Designing a nanobody against a Micrococcaceae nucleotidyltransferase domain

The target is a nucleotidyltransferase domain-containing protein from Micrococcaceae, and the sequence used may be just one domain of it.

Target sequence: MQVALFGSAARGDMRNDSDIDLLFIIHDGADDELYKQIGNLAVDVYGLTGNDVRPMIYEASEVRSAPIFDSIMREGVHVFGDRNWLSRRLRDSAAA

The site spans a helical face, neighbouring strands and nearby loops. The binder is a nanobody of 112 residues, numbered sequentially along its chain rather than by an antibody scheme.

Starting binder: EVQLVESGGGLVQAGGSLRLSCVASGITFKYASMAWYRQPPGNERDWVATIFIDATFYADSVKGRFTVSRDNAKNTLYLQMNSLEPEDTATYYCWDNKHEIWGQGTLVTVSS

Modelled complex:
């Protein structure tokens, strides 16, 4: 599981029109309690920043090469979990 | 394929109420991160409200007047709008953060 920030906040460019993209990558078949905890984390981030926070959840099996993940690999800030999960997943998909 | 269809717009007097609906297909709706945006005539699209799991977030301009909610059995996102004002006049759009798709919009006109 990996949690990362990206968007203008991840680039360190905090202007008045800044947004915060918050990505959660979780194991497949996660139970309702994990989803509830993720919702609570999003509320905490919003409360701390005061900015528009756009949370997103991907299950592990949904992760494949796509522009959003390229952006995270390039400029994302790791927050929690396995910091190398996304890089390994994308590498393994390409090697198939 | 993901599709979003908004409905429920119309003409309403200032101080009135209106409920918008957005029917989603092709997604696992229970955990979707979805939002309402609006585009006033001649202006850019503005964020209105977001629902994420059980959490809801609102723009300051609508806080206390608008409520976002969803019915997972019907795959439907709602926006309850109370105490409507003429500046709430806009085309309202449903948005799915993950799939980055818009609905076609539903027009709300608030007359003074």
């Amino acid at each position: 599981m990996q949690v990362a920030l990206f968007g203008s906040a991840a680039r360190g460019d905090m202007r008045n029109d800044s947004d915060i993209d918050l990505l959660f990558i979780i194991h497949d078949g996660a139970d309702d309690e994990l989803y509830k905890q993720i919702g609570n984390l999003a509320v905490d981030v919003y409360g701390l920043t005061g900015n528009d926070v756009r949370p997103m959840i991907y299950e592990a099996s949904e992760v494949r090469s796509a522009p959003i993940f390229d952006s995270i690999m390039r400029e994302g800030v790791h927050v929690f979990g396995d910091r190398n999960w996304l890089s390994r997943r994308l590498r393994d998909s390409a090697a198939a | 394929e993901v599709q979003l269809v908004e409905s429920g717009g119309g003409l309403v007097q200032a101080g009135g109420s209106l409920r918008l609906s957005c029917v989603a297909s092709g997604i696992t709706f229970k955990y979707a991160s979805m939002a309402w945006y609006r585009q006033p005539p001649g202006n850019e699209r503005d964020w209105v409200a977001t629902i994420f799991i059980d959490a809801t977030f609102y723009a300051d301009s609508v806080k206390g007047r608008f409520t976002v909610s969803r019915d997972n059995a019907k795959n439907t996102l709602y926006l309850q709008m109370n105490s409507l004002e003429p500046e709430d006049t806009a085309t309202y759009y449903c948005w799915d953060n993950k799939h980055e798709i818009w609905g076609q919009g539903t027009l709300v006109t608030v007359s003074s």

Every structure and outcome here is a computed prediction, and nothing has been measured in an assay. Each design is built from and compared with the reference, the best design so far. Substituted residues are always the binder's, and the partners they touch are the target's.

Q: In CDR1, Lys30 forms a salt bridge with target Asp32, Tyr31 hydrogen-bonds to Asp32 and rests on Tyr35, and Ser33 hydrogen-bonds to the Pro55 backbone. What's the verdict on Lys30 to Tyr, Tyr31 to Ile and Ser33 to Phe?

A: Very unfavourable, with much weaker predicted binding. No reliable complex emerges, so new contacts are unknown. Losing several polar links together is a plausible cause.

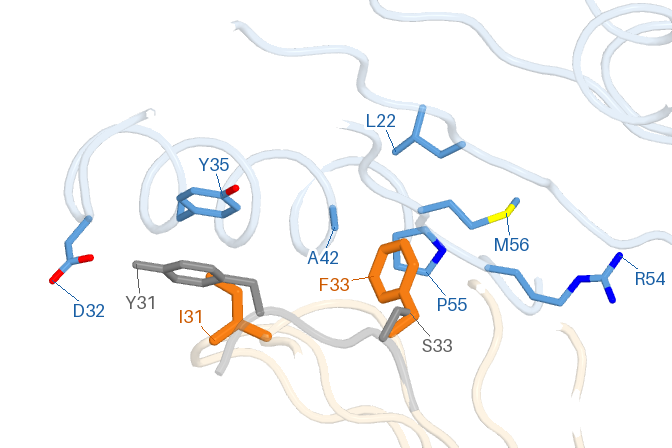
Ser33 to Phe and Tyr31 to Ile, overlaid on the reference pose near target Asp32, Tyr35 and Pro55, with old side chains gray, new ones orange and target residues blue. In every panel, a dashed line is a polar contact in that particular model; a bond that most other predictions lack is treated as absent in the text.

Q: Ile53 in CDR2 touches target Tyr35, Ile38 and Ile57, while Lys98 in CDR3 lies along Tyr58 and pairs with Glu62. What do Ile53 to Ala and Lys98 to Asn do to binding?

A: They impair predicted binding, and the binder's placement becomes uncertain. Both side chains shrink, probably costing hydrophobic contact and a salt bridge.

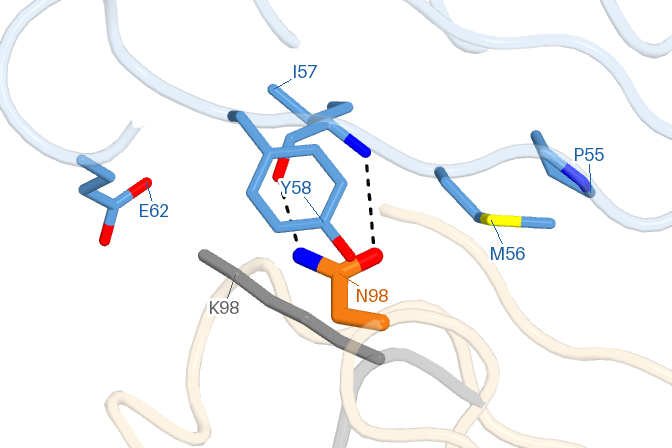
Lys98 to Asn, with target Ile57, Tyr58 and Glu62.

Q: Lys30 and Tyr31 both engage target Asp32, and Asn97 in CDR3 only grazes Pro55 and Met56. Is a design with Lys30 to Arg, Tyr31 to Phe and Asn97 to Met a stronger binder than the reference?

A: No, it is predicted to be weaker, with no settled pose. Arginine keeps the charge, so the lost tyrosine hydroxyl and the greasy methionine are likelier suspects.

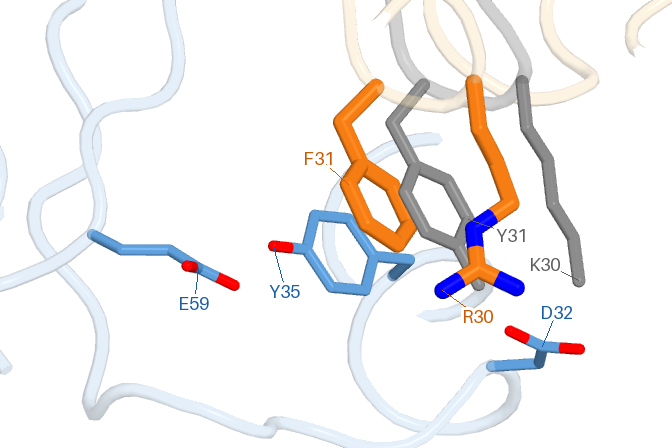
Tyr31 to Phe and Lys30 to Arg, with target Asp32 and Tyr35.

Q: Ser33 hydrogen-bonds to the backbone of target Pro55. What's the verdict on Ser33 to Arg alone?

A: Unfavourable, with weaker predicted binding and an uncertain pose. A spot this close to the target's backbone may lack room for arginine, whose charge could also repel target Arg54.

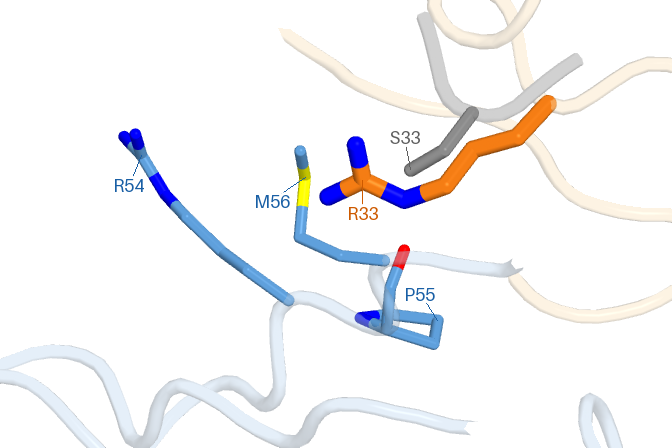
Ser33 to Arg, with target Arg54, Pro55 and Met56.

Q: Phe52 in CDR2 sits among target Phe24, Ile38, Gly39, Ala42, Pro55 and Ile57, and Asn97 brushes Pro55 and Met56. How do Phe52 to Met and Asn97 to Leu affect binding?

A: They greatly impair predicted binding, leaving no dependable arrangement. Flexible methionine may fit this hydrophobic patch poorly, or leucine may be unwelcome beside the strand's polar backbone.

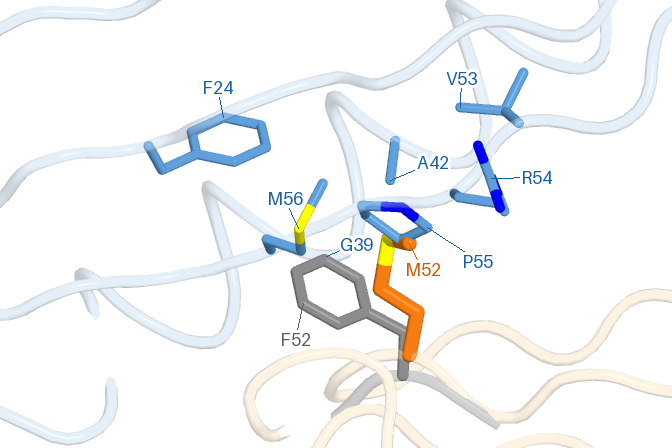
Phe52 to Met, overlaid on the reference pose near target Phe24, Gly39, Ala42 and Pro55.

Q: Ser33 bonds to target Pro55, Asn97 lies lightly against it, and Lys98 contacts Tyr58 and Glu62. Do Ser33 to Pro, Asn97 to Glu and Lys98 to Arg make a stronger binder?

A: No, a weaker one in the prediction, without a trustworthy pose. Proline cannot donate a hydrogen bond and may distort CDR1, although either CDR3 substitution could also be responsible.

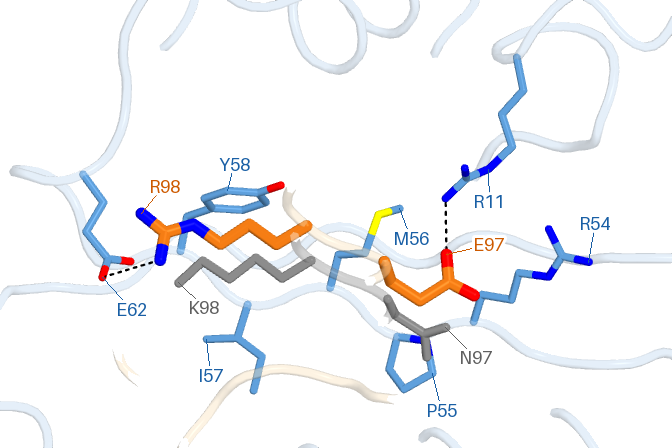
Lys98 to Arg and Asn97 to Glu, with target Arg54, Tyr58 and Glu62.

Q: Ile53 touches target Tyr35, Ile38 and Ile57, the binder's Tyr58 skims Tyr46, and Glu100 has no steady partner. What's the verdict on Ile53 to Phe, Tyr58 to Phe and Glu100 to Arg?

A: Favourable: predicted binding improves, and all three enter the reference. Phe53 lies against target Asp32, Tyr35 and Lys36, the Phe58 backbone hydrogen-bonds to Tyr46, and Arg100 reaches Met56, though close to the like-charged Arg54. The binder's Trp47 and Thr50 gain hydrogen bonds to target Asp52, while its Phe52 trades Phe24 and Ala42 for Tyr35. A broad ring on the helix and the added bonds may both help.

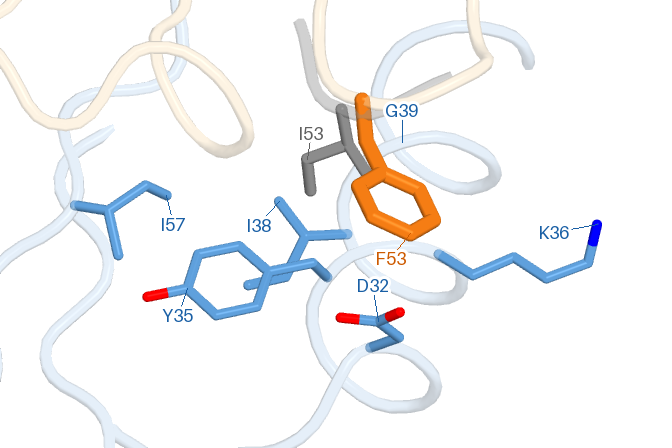
Ile53 to Phe, with target Asp32, Tyr35 and Lys36.

Q: Phe52 now touches target Tyr35, Ile38, Gly39, Pro55 and Ile57. Asn97 hydrogen-bonds to the backbone of Arg54 and Pro55, and Lys98 to that of Ile57 while still pairing with Glu62. What do Phe52 to Tyr, Asn97 to Glu and Lys98 to Arg do to binding?

A: They severely impair predicted binding, and the pose is unresolved. Tyrosine may push a hydroxyl into hydrophobic surroundings, and glutamate cannot donate hydrogen bonds as asparagine does.

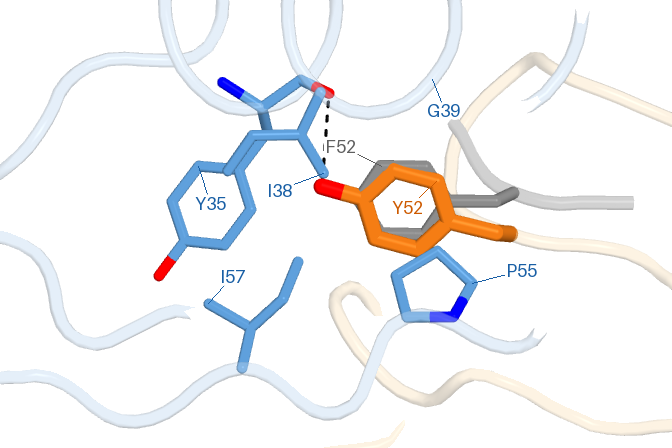
Phe52 to Tyr, with target Tyr35, Ile38, Gly39, Pro55 and Ile57.

Q: Tyr31 engages target Asp32 and Tyr35, Ser33 rests against Pro55, and the binder's Asp54 pairs with Lys36. Is the design with Tyr31 to Asp, Ser33 to Thr and Asp54 to Gln stronger than the reference?

A: No, it is predicted to be far weaker and cannot be placed reliably. Putting an acid beside target Asp32 is a likely cause, though the other substitutions may contribute.

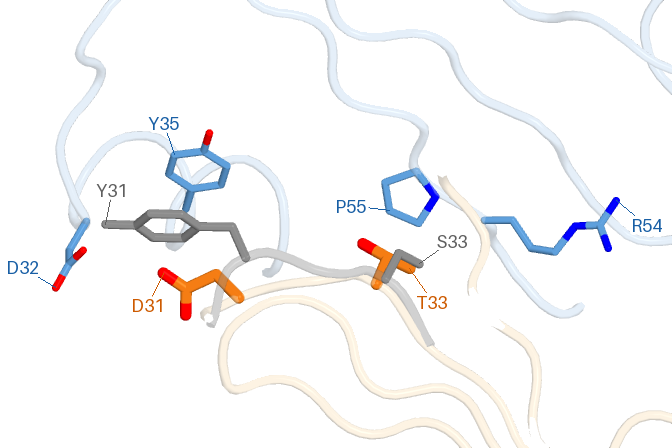
Ser33 to Thr and Tyr31 to Asp, overlaid on the reference pose near target Asp32, Tyr35 and Pro55.

Q: Phe53 covers target Asp32, Tyr35 and Lys36, and Arg100 touches Met56 near Arg54. What's the verdict on Phe53 to Ser and Arg100 to Lys?

A: Strongly unfavourable, with much weaker predicted binding and no clear pose. Serine probably covers too little of the helix, echoing the earlier alanine, though neither was tried alone.

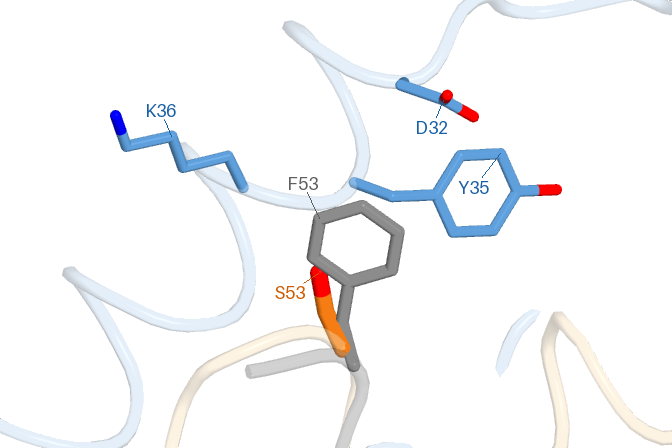
Phe53 to Ser, with target Asp32, Tyr35 and Lys36.

Q: Tyr31 contacts target Asp32 and Tyr35, Ala55 sits against Gly39, and Asn97 bonds to the backbone of Arg54 and Pro55. How do Tyr31 to Asn, Ala55 to Thr and Asn97 to Arg affect binding?

A: They sharply impair predicted binding, and the complex is ill defined. Asparagine may cover Tyr35 poorly, threonine may crowd the helix, and arginine may repel target Arg54.

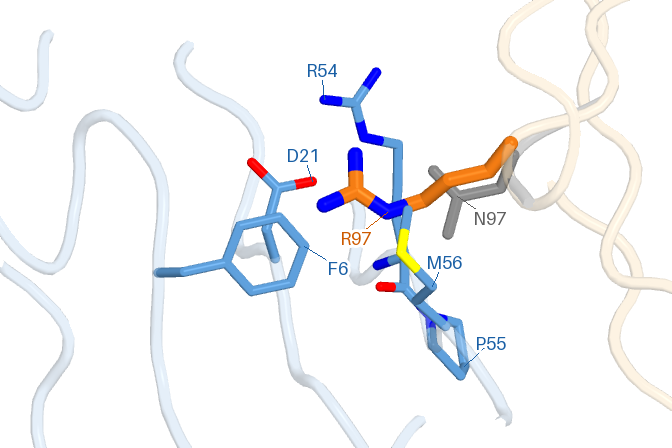
Asn97 to Arg, overlaid on the reference pose near target Asp21, Arg54 and Pro55.

Q: Lys30 pairs with target Asp32, and Phe57 in CDR2 lies against Ala42, Val43 and Tyr46. Do Lys30 to Arg and Phe57 to Met make a stronger binder?

A: Yes, stronger in the prediction, and both join the reference. Arg30 keeps the salt bridge, while Met57 touches target Ala42, Tyr46 and Val53. Arg100 lets go of Met56. Methionine may fit better between helix and strand, or arginine may hold the acid better.

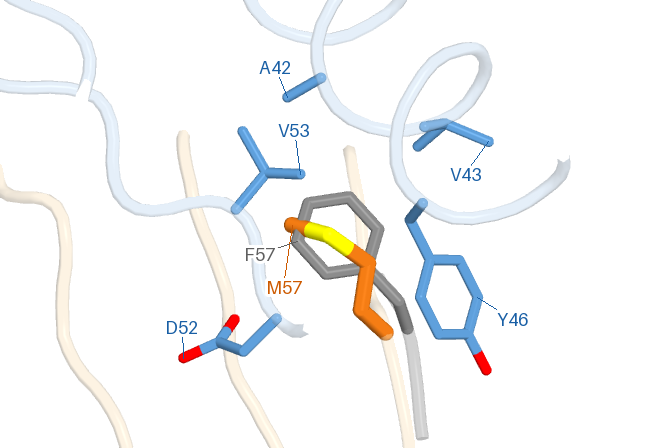
Phe57 to Met, with target Ala42, Val43, Tyr46 and Val53.

Q: Arg30 and Tyr31 both bond to target Asp32, with Tyr31 also against Tyr35. What's the verdict on Arg30 to Ser and Tyr31 to Met?

A: Unfavourable, with weaker predicted binding. Ser30 finds no steady partner, and Met31 keeps only Tyr35. Met57 gains target Val43 and Arg100 regains Met56, but these apparently cannot offset losing both bonds to Asp32.

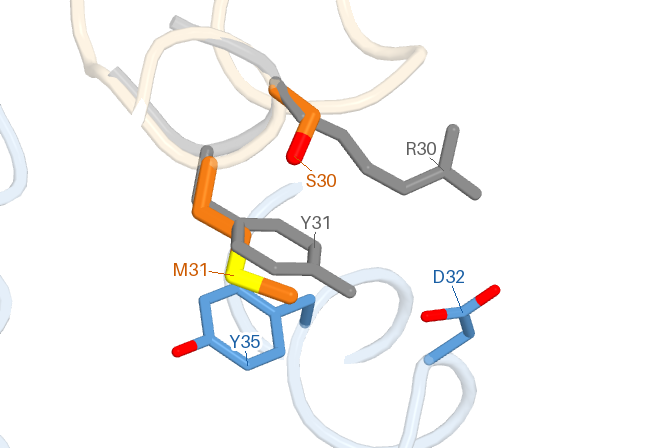
Tyr31 to Met and Arg30 to Ser, with target Asp32 and Tyr35.

Q: Tyr31 and Phe53 both contact target Asp32 and Tyr35, with Phe53 also reaching Lys36. Arg100 now forms a salt bridge with Asp21, near Arg54. What do Tyr31 to Leu, Phe53 to Trp and Arg100 to Tyr do to binding?

A: They impair predicted binding. Leu31 keeps only target Tyr35, Trp53 has the same neighbours as phenylalanine, and Tyr100 rests on Met56. Ser33 recovers its bond to Pro55, while Asn97 loses some contact with Arg54. The missing links to Asp32 and Asp21 may explain the decline.

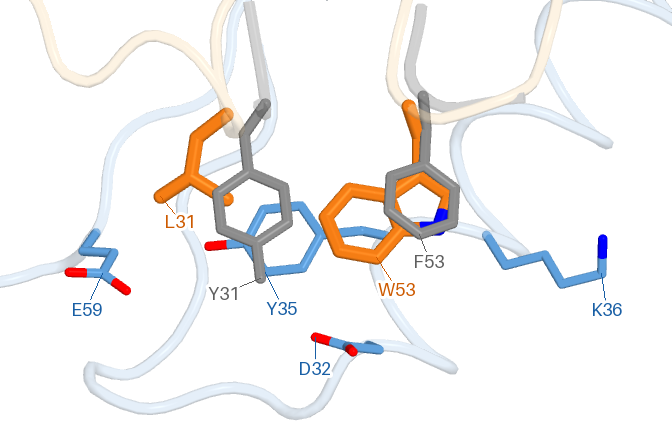
Phe53 to Trp and Tyr31 to Leu, with target Asp32, Tyr35 and Lys36.

Q: Asn97 hydrogen-bonds to the backbone of target Arg54 and Pro55, and Arg100 pairs with Asp21. Is a design with Asn97 to Asp and Arg100 to Lys stronger than the reference?

A: No, it is predicted to be weaker. Asp97 forms a salt bridge with target Arg54, but loses the backbone bonds and sits near the like-charged Asp21. Lys100 merely brushes Met56. The binder's Tyr37 gains contact with Arg54, and Met57 leaves Ala42. The new charge pair seems not to repay the losses.

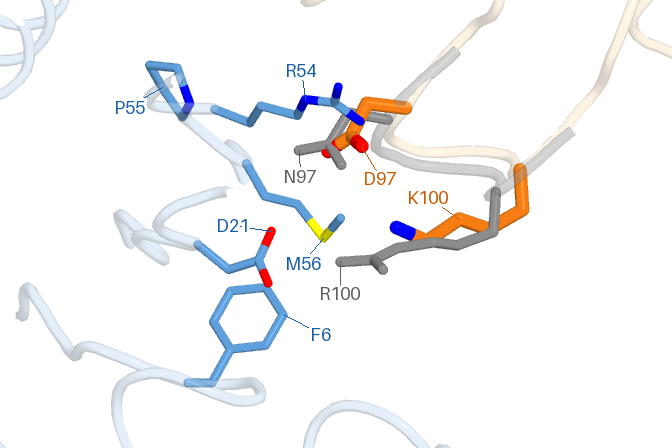
Asn97 to Asp and Arg100 to Lys, with target Asp21, Arg54 and Met56.

Q: Tyr31 engages target Asp32 and Tyr35, Thr50 hydrogen-bonds to Asp52, and the binder's Asp54 now only grazes Lys36. What's the verdict on Tyr31 to Arg, Thr50 to Ser and Asp54 to Arg?

A: Favourable: predicted binding improves, and all three pass into the reference. Arg31 forms a salt bridge with target Asp32, hydrogen-bonds to the Ala30 backbone and still lies along Tyr35. Ser50 keeps its bond, and the binder's Arg54 has no steady partner. Arg100 touches Met56 again, while the binder's Asp46 approaches the like-charged Asp17. Arg31 is the likeliest contributor, offering both reach and a complementary charge, but it was not tested alone.

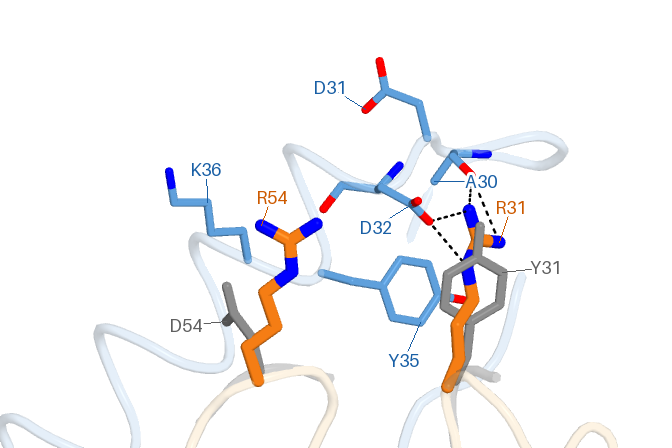
Tyr31 to Arg and Asp54 to Arg, with target Ala30, Asp32, Tyr35 and Lys36.

Q: Arg30 shares target Asp32 with Arg31. What does Arg30 to Gly do to binding?

A: It impairs predicted binding. Gly30 makes no lasting contact, which suggests that this salt bridge matters even with Arg31 present. Glycine may also loosen the loop.

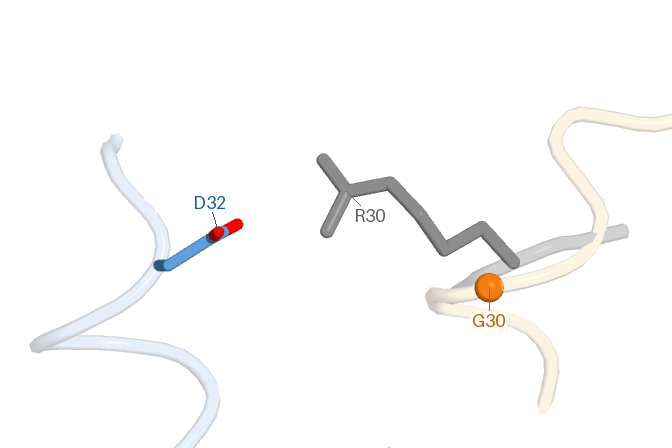
Arg30 to Gly, with target Asp32.

Q: Phe52 touches target Tyr35, Ile38, Gly39, Pro55 and Ile57. Does Phe52 to Val make a stronger binder?

A: Yes, it is predicted to be stronger and becomes the reference. Val52 keeps only target Ile38, Gly39 and Pro55. Arg31 gains contact with target Asp31, Met57 with Val43, and Arg100 with Phe6. Ser33 leaves Pro55, Lys63 loses a hydrogen bond to Tyr46, and Asn97 loses its bond to the Arg54 backbone. A compact, branched side chain may let the surrounding loops settle better, as the longer methionine and tyrosine perhaps could not.

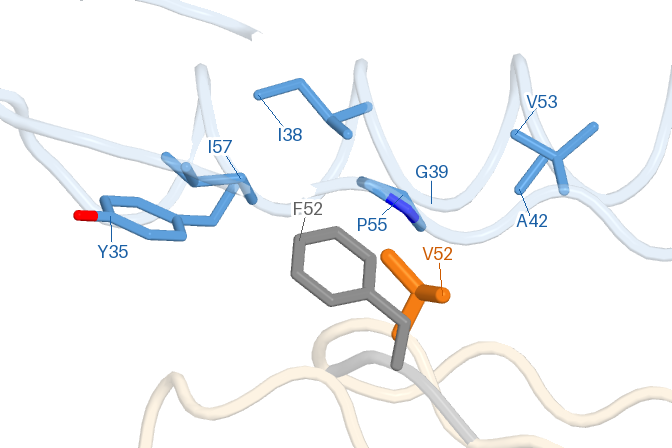
Phe52 to Val, with target Ile38, Gly39 and Pro55.

This design is the best overall, with a confidently modelled interface and far better predicted binding than the start. It carries Arg30, Arg31, Ser50, Val52, Phe53, Arg54, Met57, Phe58 and Arg100.

Final binder: EVQLVESGGGLVQAGGSLRLSCVASGITFRRASMAWYRQPPGNERDWVASIVFRATMFADSVKGRFTVSRDNAKNTLYLQMNSLEPEDTATYYCWDNKHRIWGQGTLVTVSS

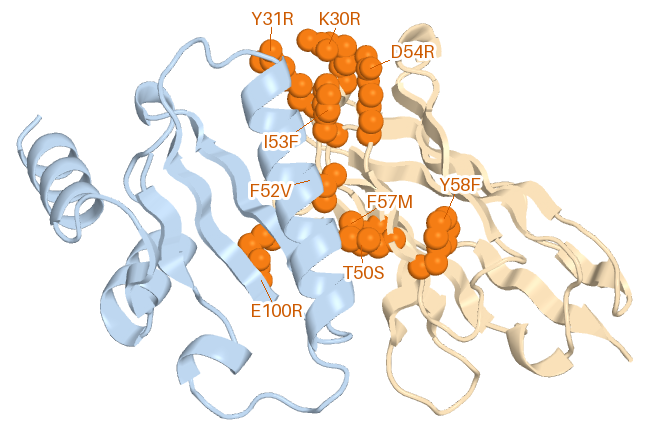
The whole final complex, with the target pale blue, the binder pale orange and the side chains that differ from the start as orange spheres.

So what does this target want? On the helix, the predictions favor long, positive side chains at binder positions 30 and 31, facing target Asp32. They favor a compact hydrophobic residue at 52, a phenyl ring at 53 over target Tyr35, a small residue at 55 against Gly39, and methionine at 57 beside Ala42, Val43 and Tyr46.

Along the strands, they favor keeping the binder's Ser33 small, Asn97 bonded to the target backbone, Lys98 paired with Glu62, and Arg100 against Phe6, Met56 and Ile68. The binder's Trp47 and Ser50 hydrogen-bond to target Asp52, and its framework residues Tyr37 and Glu44 add polar links to target Asp19, Arg54 and Arg15.

The predictions argue against giving up the bonds to target Asp32, placing an acid at binder position 31, enlarging 33, shrinking 53 or replacing Asn97. Only the preferences at 30, 33 and 52 rest on single substitutions, and the rest are inferred from contacts and combined changes.